Q: The target is an archaeal signal peptidase I: MEVLKGNFNEGNEKHRGWIIGHFIDEKSPFHSKDFEIKWGRYKKGDSKISIGKNLKSETLTIMIHGRLKIIFPEYKKTFILDKEGDYLFFPKNISHSWVAEEDCMIIGIRWPSIPNDQKIV

The starting nanobody, numbered sequentially along its chain, is: QVQLQESGGGLVQPGGSLRLSCAASGSSISNSEIGWYRQAPGKQREPVAISDLDGFAMYAEPVKGRFTISRDNAQNKVYLQMNSLKPEDTAVYYCWLFERRNGEQSWGQGTQVTVSS

Predicted structure:
Amino acid sequence: MEVLKGNFNEGNEKHRGWIIGHFIDEKSPFHSKDFEIKWGRYKKGDSKISIGKNLKSETLTIMIHGRLKIIFPEYKKTFILDKEGDYLFFPKNISHSWVAEEDCMIIGIRWPSIPNDQKIV
Amino acid sequence: QVQLQESGGGLVQPGGSLRLSCAASGSSISNSEIGWYRQAPGKQREPVAISDLDGFAMYAEPVKGRFTISRDNAQNKVYLQMNSLKPEDTAVYYCWLFERRNGEQSWGQGTQVTVSS
């Protein structure tokens, strides 16, 4: 049986919200080298201070609910996602960080899904 | 508050390996960014390897492919496996932790790594 039903709010702590990608067991239907997906649930005040960039992958962040600030320090730009369906796309090799200004639910997608694709800036 | 204790530094020949360990107390690392910075004599402290809040390892360009960061959440420790060491890697290595909930950073006392013949 290849049809699966489940709930990503359960059992995703092993990959810290990442539900699809190269890091998933190769026998799983959720293993993929083509893209990786994050089921991103954050509490107000959560943040990422470390500045990193994806060397080859591109990123799409989709807001489901909440308020998320995404920061691009090299370009001195900040974007707010705070309405259902708000999205932010950014290409490879761009430094970024983020702050959750409210409890958030987002879907993050990066493609392709490559081991060791992140670099500290 | 959070206390970080490094170990595993020492003297090693070029091409050798070392494994640094950092034990955290006073807070769980499971909700923290945690990693390693280094400072060579006369230079500014620089990031080396960070395990971010998403669980992805990030590396400084000079060490990518040679160093590997890992966590043990059960023992509240982080490790840095350093392979193919070069004289340029000589520095004091500091464990670093950023607490997600309160936005505070913590630093260890440092452990010396010397790569020399």

A: All structures and outcomes here are computed predictions, with no experimental measurement behind them.

Q: The first trial pairs the binder mutations F56->Y in CDR2 and R100->F in CDR3. How do they fare?

A: They are predicted to diminish binding. Binder F56 originally rests against target W18, F23 and R110, while binder R100 forms a salt bridge with target D46. The mutant cannot be placed reliably, so neither the added hydroxyl nor the new ring can be singled out. The starting design remains the template, the best so far and the base for the next trial.

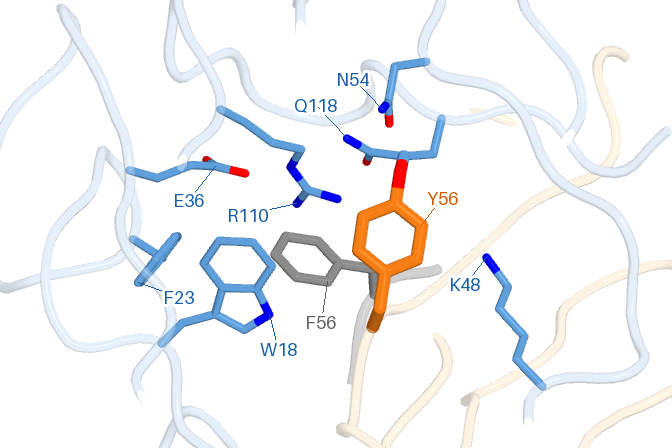
Binder F56->Y is shown with the old side chain gray, the new one orange, and target residues including W18, F23 and R110 blue. Dashes in these pictures mark polar contacts in a single prediction; a bond that most other predictions lack is treated as absent in the text.

Q: What about D52->Y in CDR2?

A: It is inferior by the score. Binder D52 pairs with the positive charge of target K48, and with tyrosine no dependable binding mode emerges. A small acid probably suits that lysine better than a bulky neutral ring. The template keeps D52.

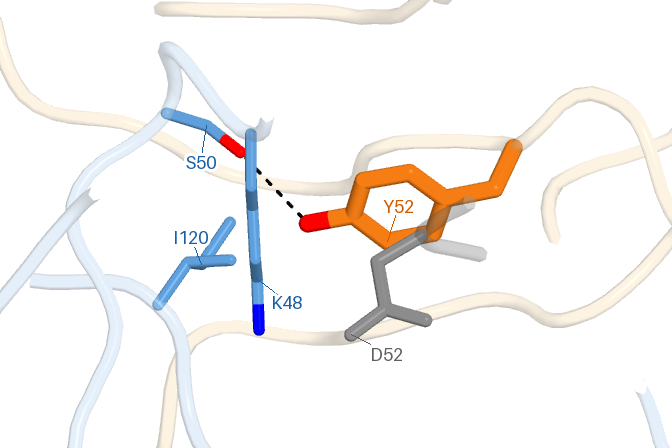
Binder D52->Y appears with target K48, S50 and I120.

Q: And L53->I in CDR2 with F98->Y in CDR3?

A: The pair is predicted to boost binding. Binder L53 lies against target K48, whereas I53 makes a backbone hydrogen bond to target R16. Binder Y98 preserves the ring's contact with target I49 and adds a hydrogen bond to target S47. Either change could account for the gain, and both enter the template.

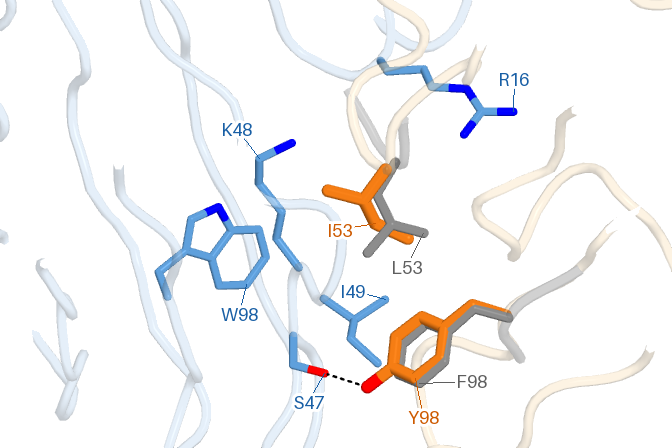
Binder L53->I and F98->Y are drawn with target R16, S47, K48 and I49.

Q: What comes of I50->L in CDR2 plus R101->L in CDR3?

A: By the score, that design is inferior. Binder I50 touches target S50 and I120, but leucine retains only the latter. Binder R101 leans on target K43 and forms a salt bridge with target D46, while L101 finds no lasting partner. Elsewhere, binder D54 gains a hydrogen bond to target Y42 and binder F56 meets target R110, apparently too little to compensate. Neither mutation is kept.

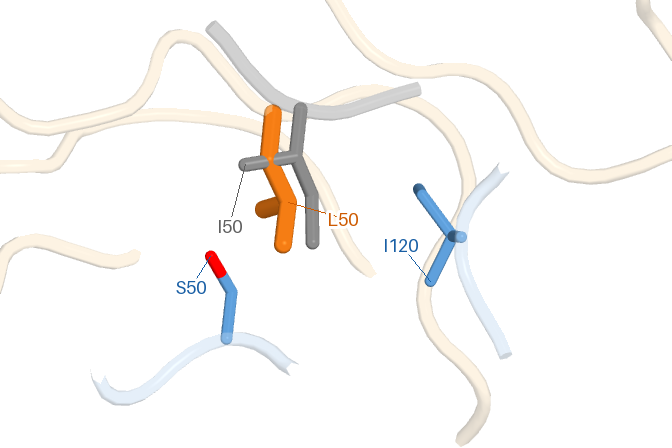
Binder I50->L is shown beside target S50 and I120.

Q: How do Y59->V in CDR2 and R100->Y in CDR3 compare with the template?

A: They are expected to diminish binding and are dropped. In the template, binder Y59 and target I120 share a backbone hydrogen bond, and binder R100 pairs with target D46. Valine could in principle make the same backbone bond, but the mutant's position is too uncertain for contacts to explain the result.

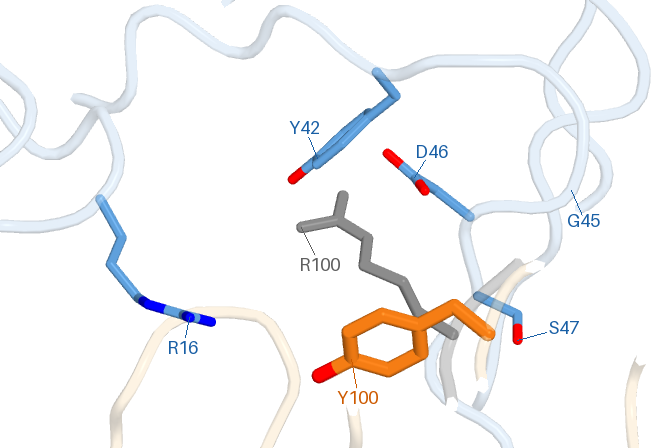
Binder R100->Y appears with target Y42, G45, D46 and S47.

Q: What does R100->G do on its own?

A: It is far superior by the score and joins the template. The salt bridge to target D46 disappears, and glycine only grazes target G45 and S47. Binder Y98 also loses its hydrogen bond to target S47. Meanwhile CDR2 engages more fully: binder D52 settles against target K48, binder I53 meets target D46, and binder D54 hydrogen-bonds to target Y42.

Removing bulk or freeing the backbone may let the loops seat better. That fits the setbacks with phenylalanine and tyrosine here, although each came with a second mutation.

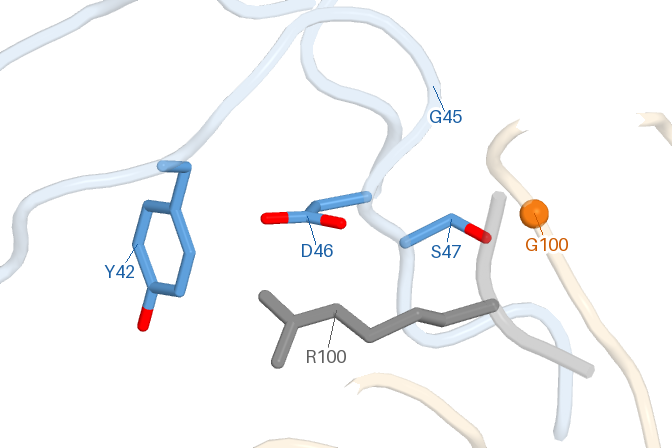
Binder R100->G is drawn with target Y42, G45, D46 and S47.

Q: What happens with E33->Q in CDR1 and W96->I in CDR3?

A: They are predicted to diminish binding sharply, so the template stands. Binder E33 lies along target K48 and hydrogen-bonds to the backbone of target I49 and S50, as well as the serine's side chain. Binder W96 covers target I49. The mutant has no reliable placement. Altering the carboxylate's hydrogen bonding, shrinking the indole, or both could be responsible.

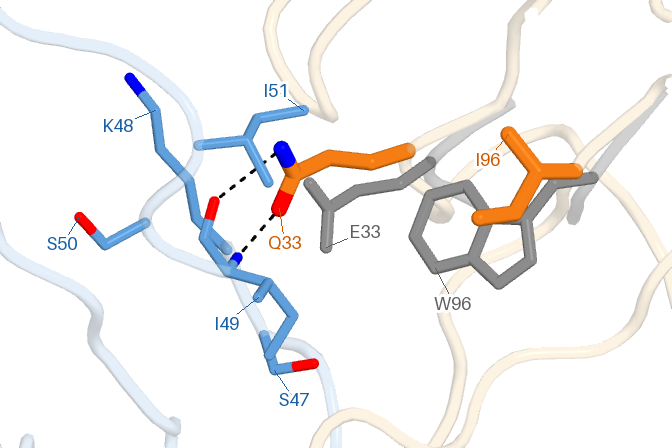
Binder E33->Q and W96->I are shown with target K48, I49 and S50.

Q: How does F56->Y do when paired with M58->I, also in CDR2?

A: That design is markedly inferior by the score, and neither mutation is kept. Binder F56 sits against target W18 and F23, while tyrosine keeps the tryptophan and trades the phenylalanine for target Q118. Binder M58 spans target K48, Q118 and I120, but the shorter, branched isoleucine no longer reaches the lysine. Elsewhere, binder R101 picks up contact with target G45. The added hydroxyl may fit poorly, or methionine's reach may matter, and this trial cannot tell which.

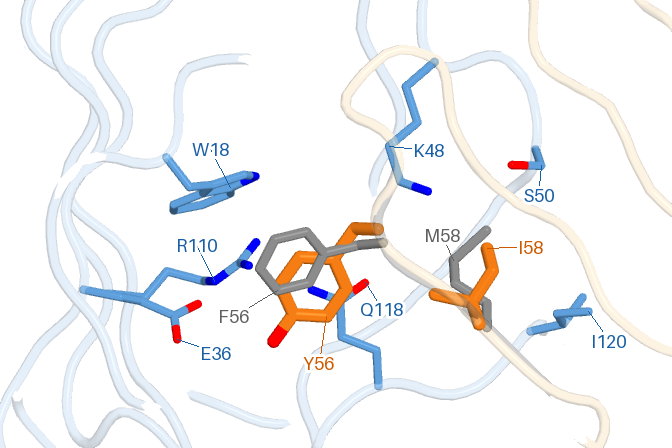
Binder F56->Y and M58->I are drawn with target W18, K48, Q118 and I120.

Q: And N31->V with E33->L, both in CDR1?

A: The result is far inferior by the score and is discarded. In the template, binder N31 merely brushes target D46, while binder E33 bonds to target I49 and S50. The mutant docks differently, with its V31 on target K76 and its L33 on target I71 and P73. Leucine's side chain cannot hydrogen-bond, so a lost anchor is plausible, though the valine may contribute.

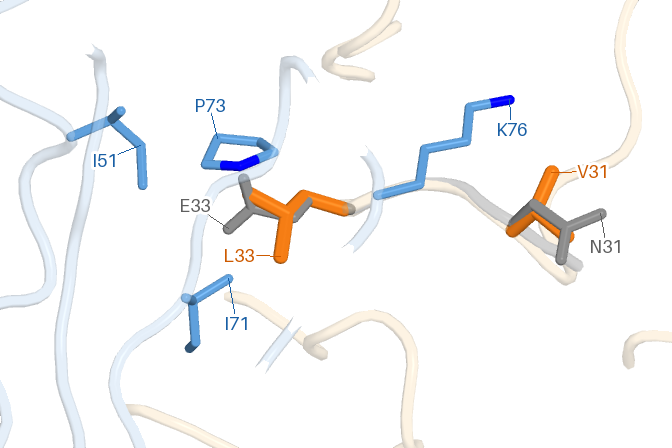
Binder E33->L and N31->V appear with target I71, P73 and K76, with the old binder overlaid on the new pose.

Q: What is the effect of R101->L alone?

A: It is predicted to diminish binding. Binder R101 contacts target K43 and forms a salt bridge with target D46, whereas leucine just skims target K44 and G45. This polar patch seems to prefer a long, positive side chain, which may also partly explain the earlier result with I50->L. The template retains R101.

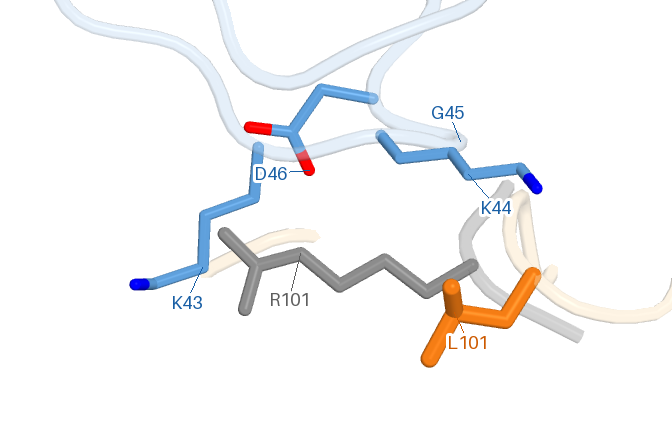
Binder R101->L is drawn beside target K43, K44, G45 and D46.

Q: How about G55->R in CDR2 with Y98->D in CDR3?

A: That combination is far inferior by the score. Binder G55 hardly reaches target R16. Arginine gains a salt bridge with target E13 but presses against the like charge of target R16. Binder D98 still touches target I49, now setting a charge against a hydrocarbon.

Other contacts shift too: binder N31 replaces binder S30 as a hydrogen-bond partner of target R16, and binder D52 stops packing against target K48. Either chemical mismatch might outweigh the new salt bridge, and neither mutation is kept.

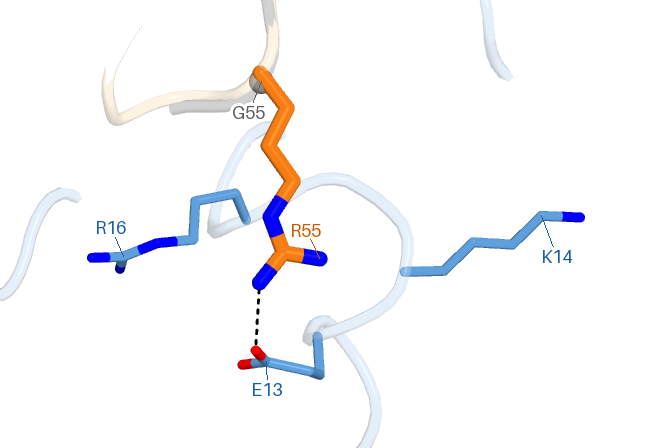
Binder G55->R is shown near target E13, K14 and R16.

Q: What follows from I50->T in CDR2 and W96->E in CDR3?

A: Predicted binding is greatly diminished, leaving the template unchanged. Threonine makes only glancing contact with target S50 and I120, where isoleucine sits snugly, and glutamate loses tryptophan's hold on target I49. Both mutations remove nonpolar surface facing a target isoleucine, a likely cost that this trial cannot divide between them.

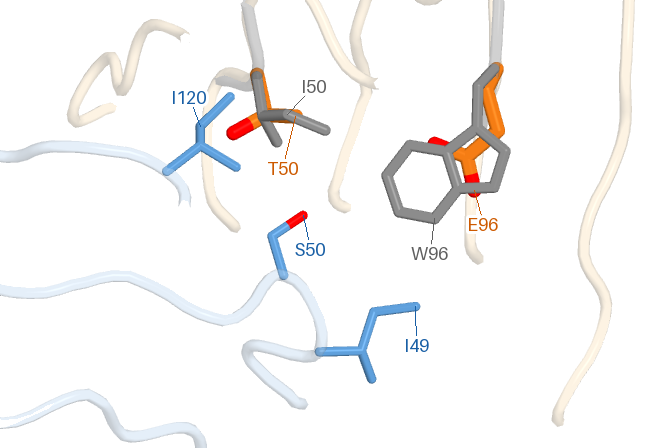
Binder I50->T and W96->E are drawn with target I49, S50 and I120.

Q: And Y98->V by itself?

A: It is inferior by the score, by a wide margin. Valine still reaches target I49, and binder G100 gains a backbone hydrogen bond with target D46. However, packing is lost between binder W96 and target I49, binder D52 and target K48, and binder K64 and target N116. The aromatic ring may support the fit of the wider interface, and Y98 stays in the template.

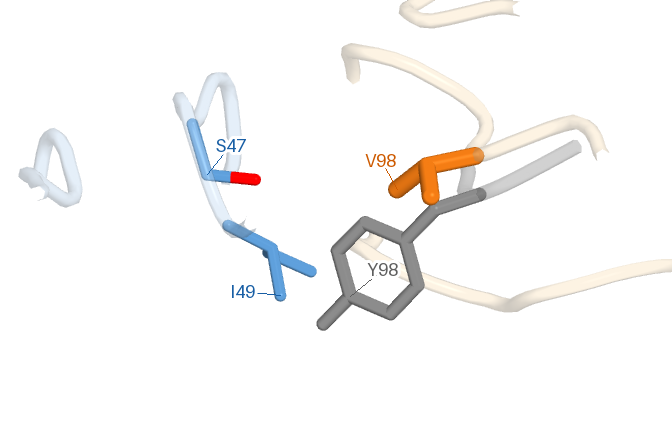
Binder Y98->V appears beside target S47 and I49.

Q: What does D54->N in CDR2 do?

A: It is expected to diminish binding. Binder D54 makes a salt bridge with target K38 and a hydrogen bond with target Y42. Asparagine hydrogen-bonds to both but lacks the charge, and the salt bridge from binder D52 to target K48 also goes. Since the two side chains are similar in shape, the charge probably matters. The template keeps D54.

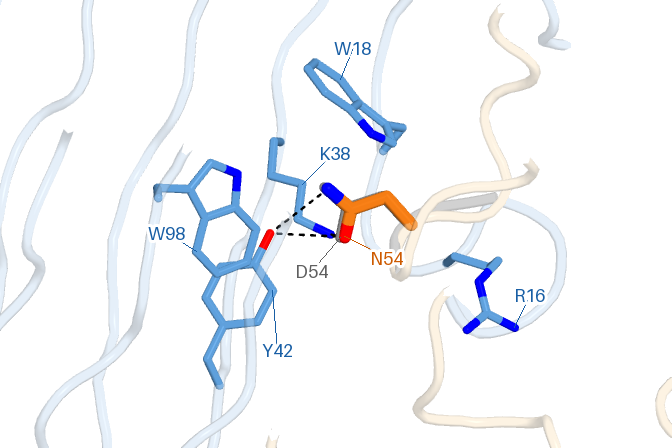
Binder D54->N is shown with target residues including K38 and Y42.

Q: How does F56->L in CDR2 fare?

A: It is about level by the score, so the template stays as it is. Phenylalanine rests on target W18 and F23, while leucine only brushes target R110 and Q118. Giving up that aromatic contact costs little, suggesting that the ring is not essential.

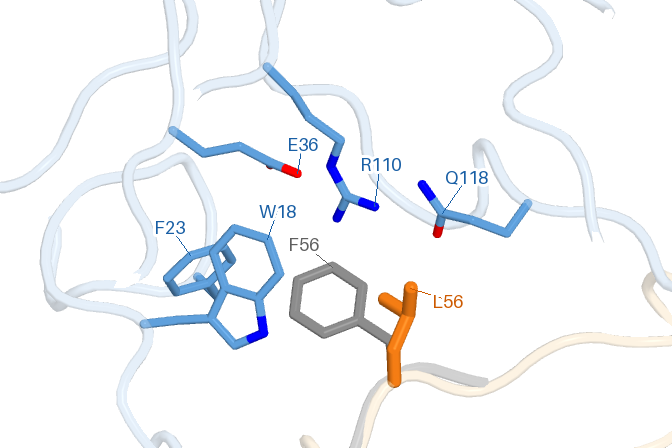
Binder F56->L is drawn with target W18, F23, R110 and Q118.

Q: What about F56->R in CDR2 with G103->K in CDR3?

A: They are predicted to boost binding, and both pass into the template. Binder R56 keeps phenylalanine's contacts with target W18 and F23 and adds a salt bridge to target E36, despite the like charge of target R110 nearby. Binder M58 also gains contact with target S50. Binder position 103 has no stable target contact before or after. Arginine's ability to lie against rings while reaching an acid is a plausible explanation, but no trial separates the two mutations.

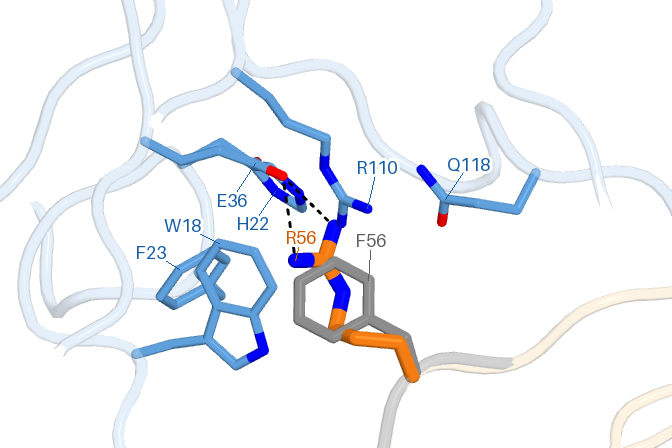
Binder F56->R appears with target W18, F23, E36 and R110.

Q: Which design is best overall?

A: The one carrying L53->I, F56->R, F98->Y, R100->G and G103->K. It is far superior to the start by the score, and its interface is predicted with confidence.

Its sequence is: QVQLQESGGGLVQPGGSLRLSCAASGSSISNSEIGWYRQAPGKQREPVAISDIDGRAMYAEPVKGRFTISRDNAQNKVYLQMNSLKPEDTAVYYCWLYEGRNKEQSWGQGTQVTVSS

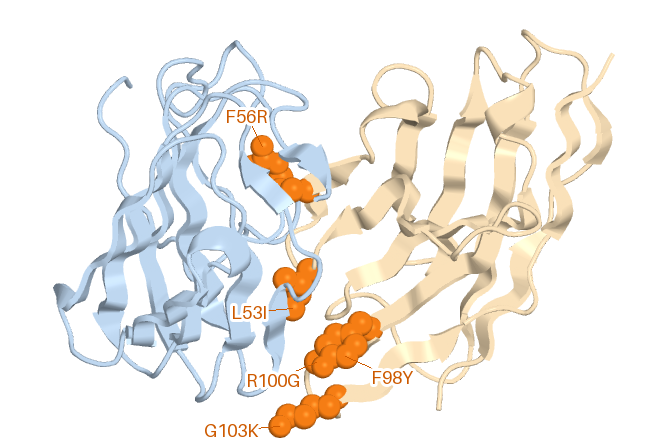
The whole final complex shows the target in pale blue, the binder in pale orange, and the side chains that differ from the start as orange spheres.

Q: What does this target want from a binder?

A: The predictions favor three binder acids: E33 for hydrogen bonds with target I49 and S50, D52 for target K48, and D54 for target K38 and Y42. They also favor nonpolar cover for two target isoleucines, with binder W96 and Y98 on target I49, and binder I50 and M58 on target I120, beside the backbone bond from binder Y59. Support for binder positions 33, 50, 58, 59 and 96 comes only from paired mutations.

In the binder's CDR3, they favor glycine at 100 and an arginine at 101 to meet target D46. Binder position 56 tolerates leucine, and in the best design holds an arginine that reaches target W18, F23 and E36. The predictions argue against neutralizing the binder's three acids, putting bulk at its position 100, or replacing its rings at 96 and 98 with smaller or acidic side chains.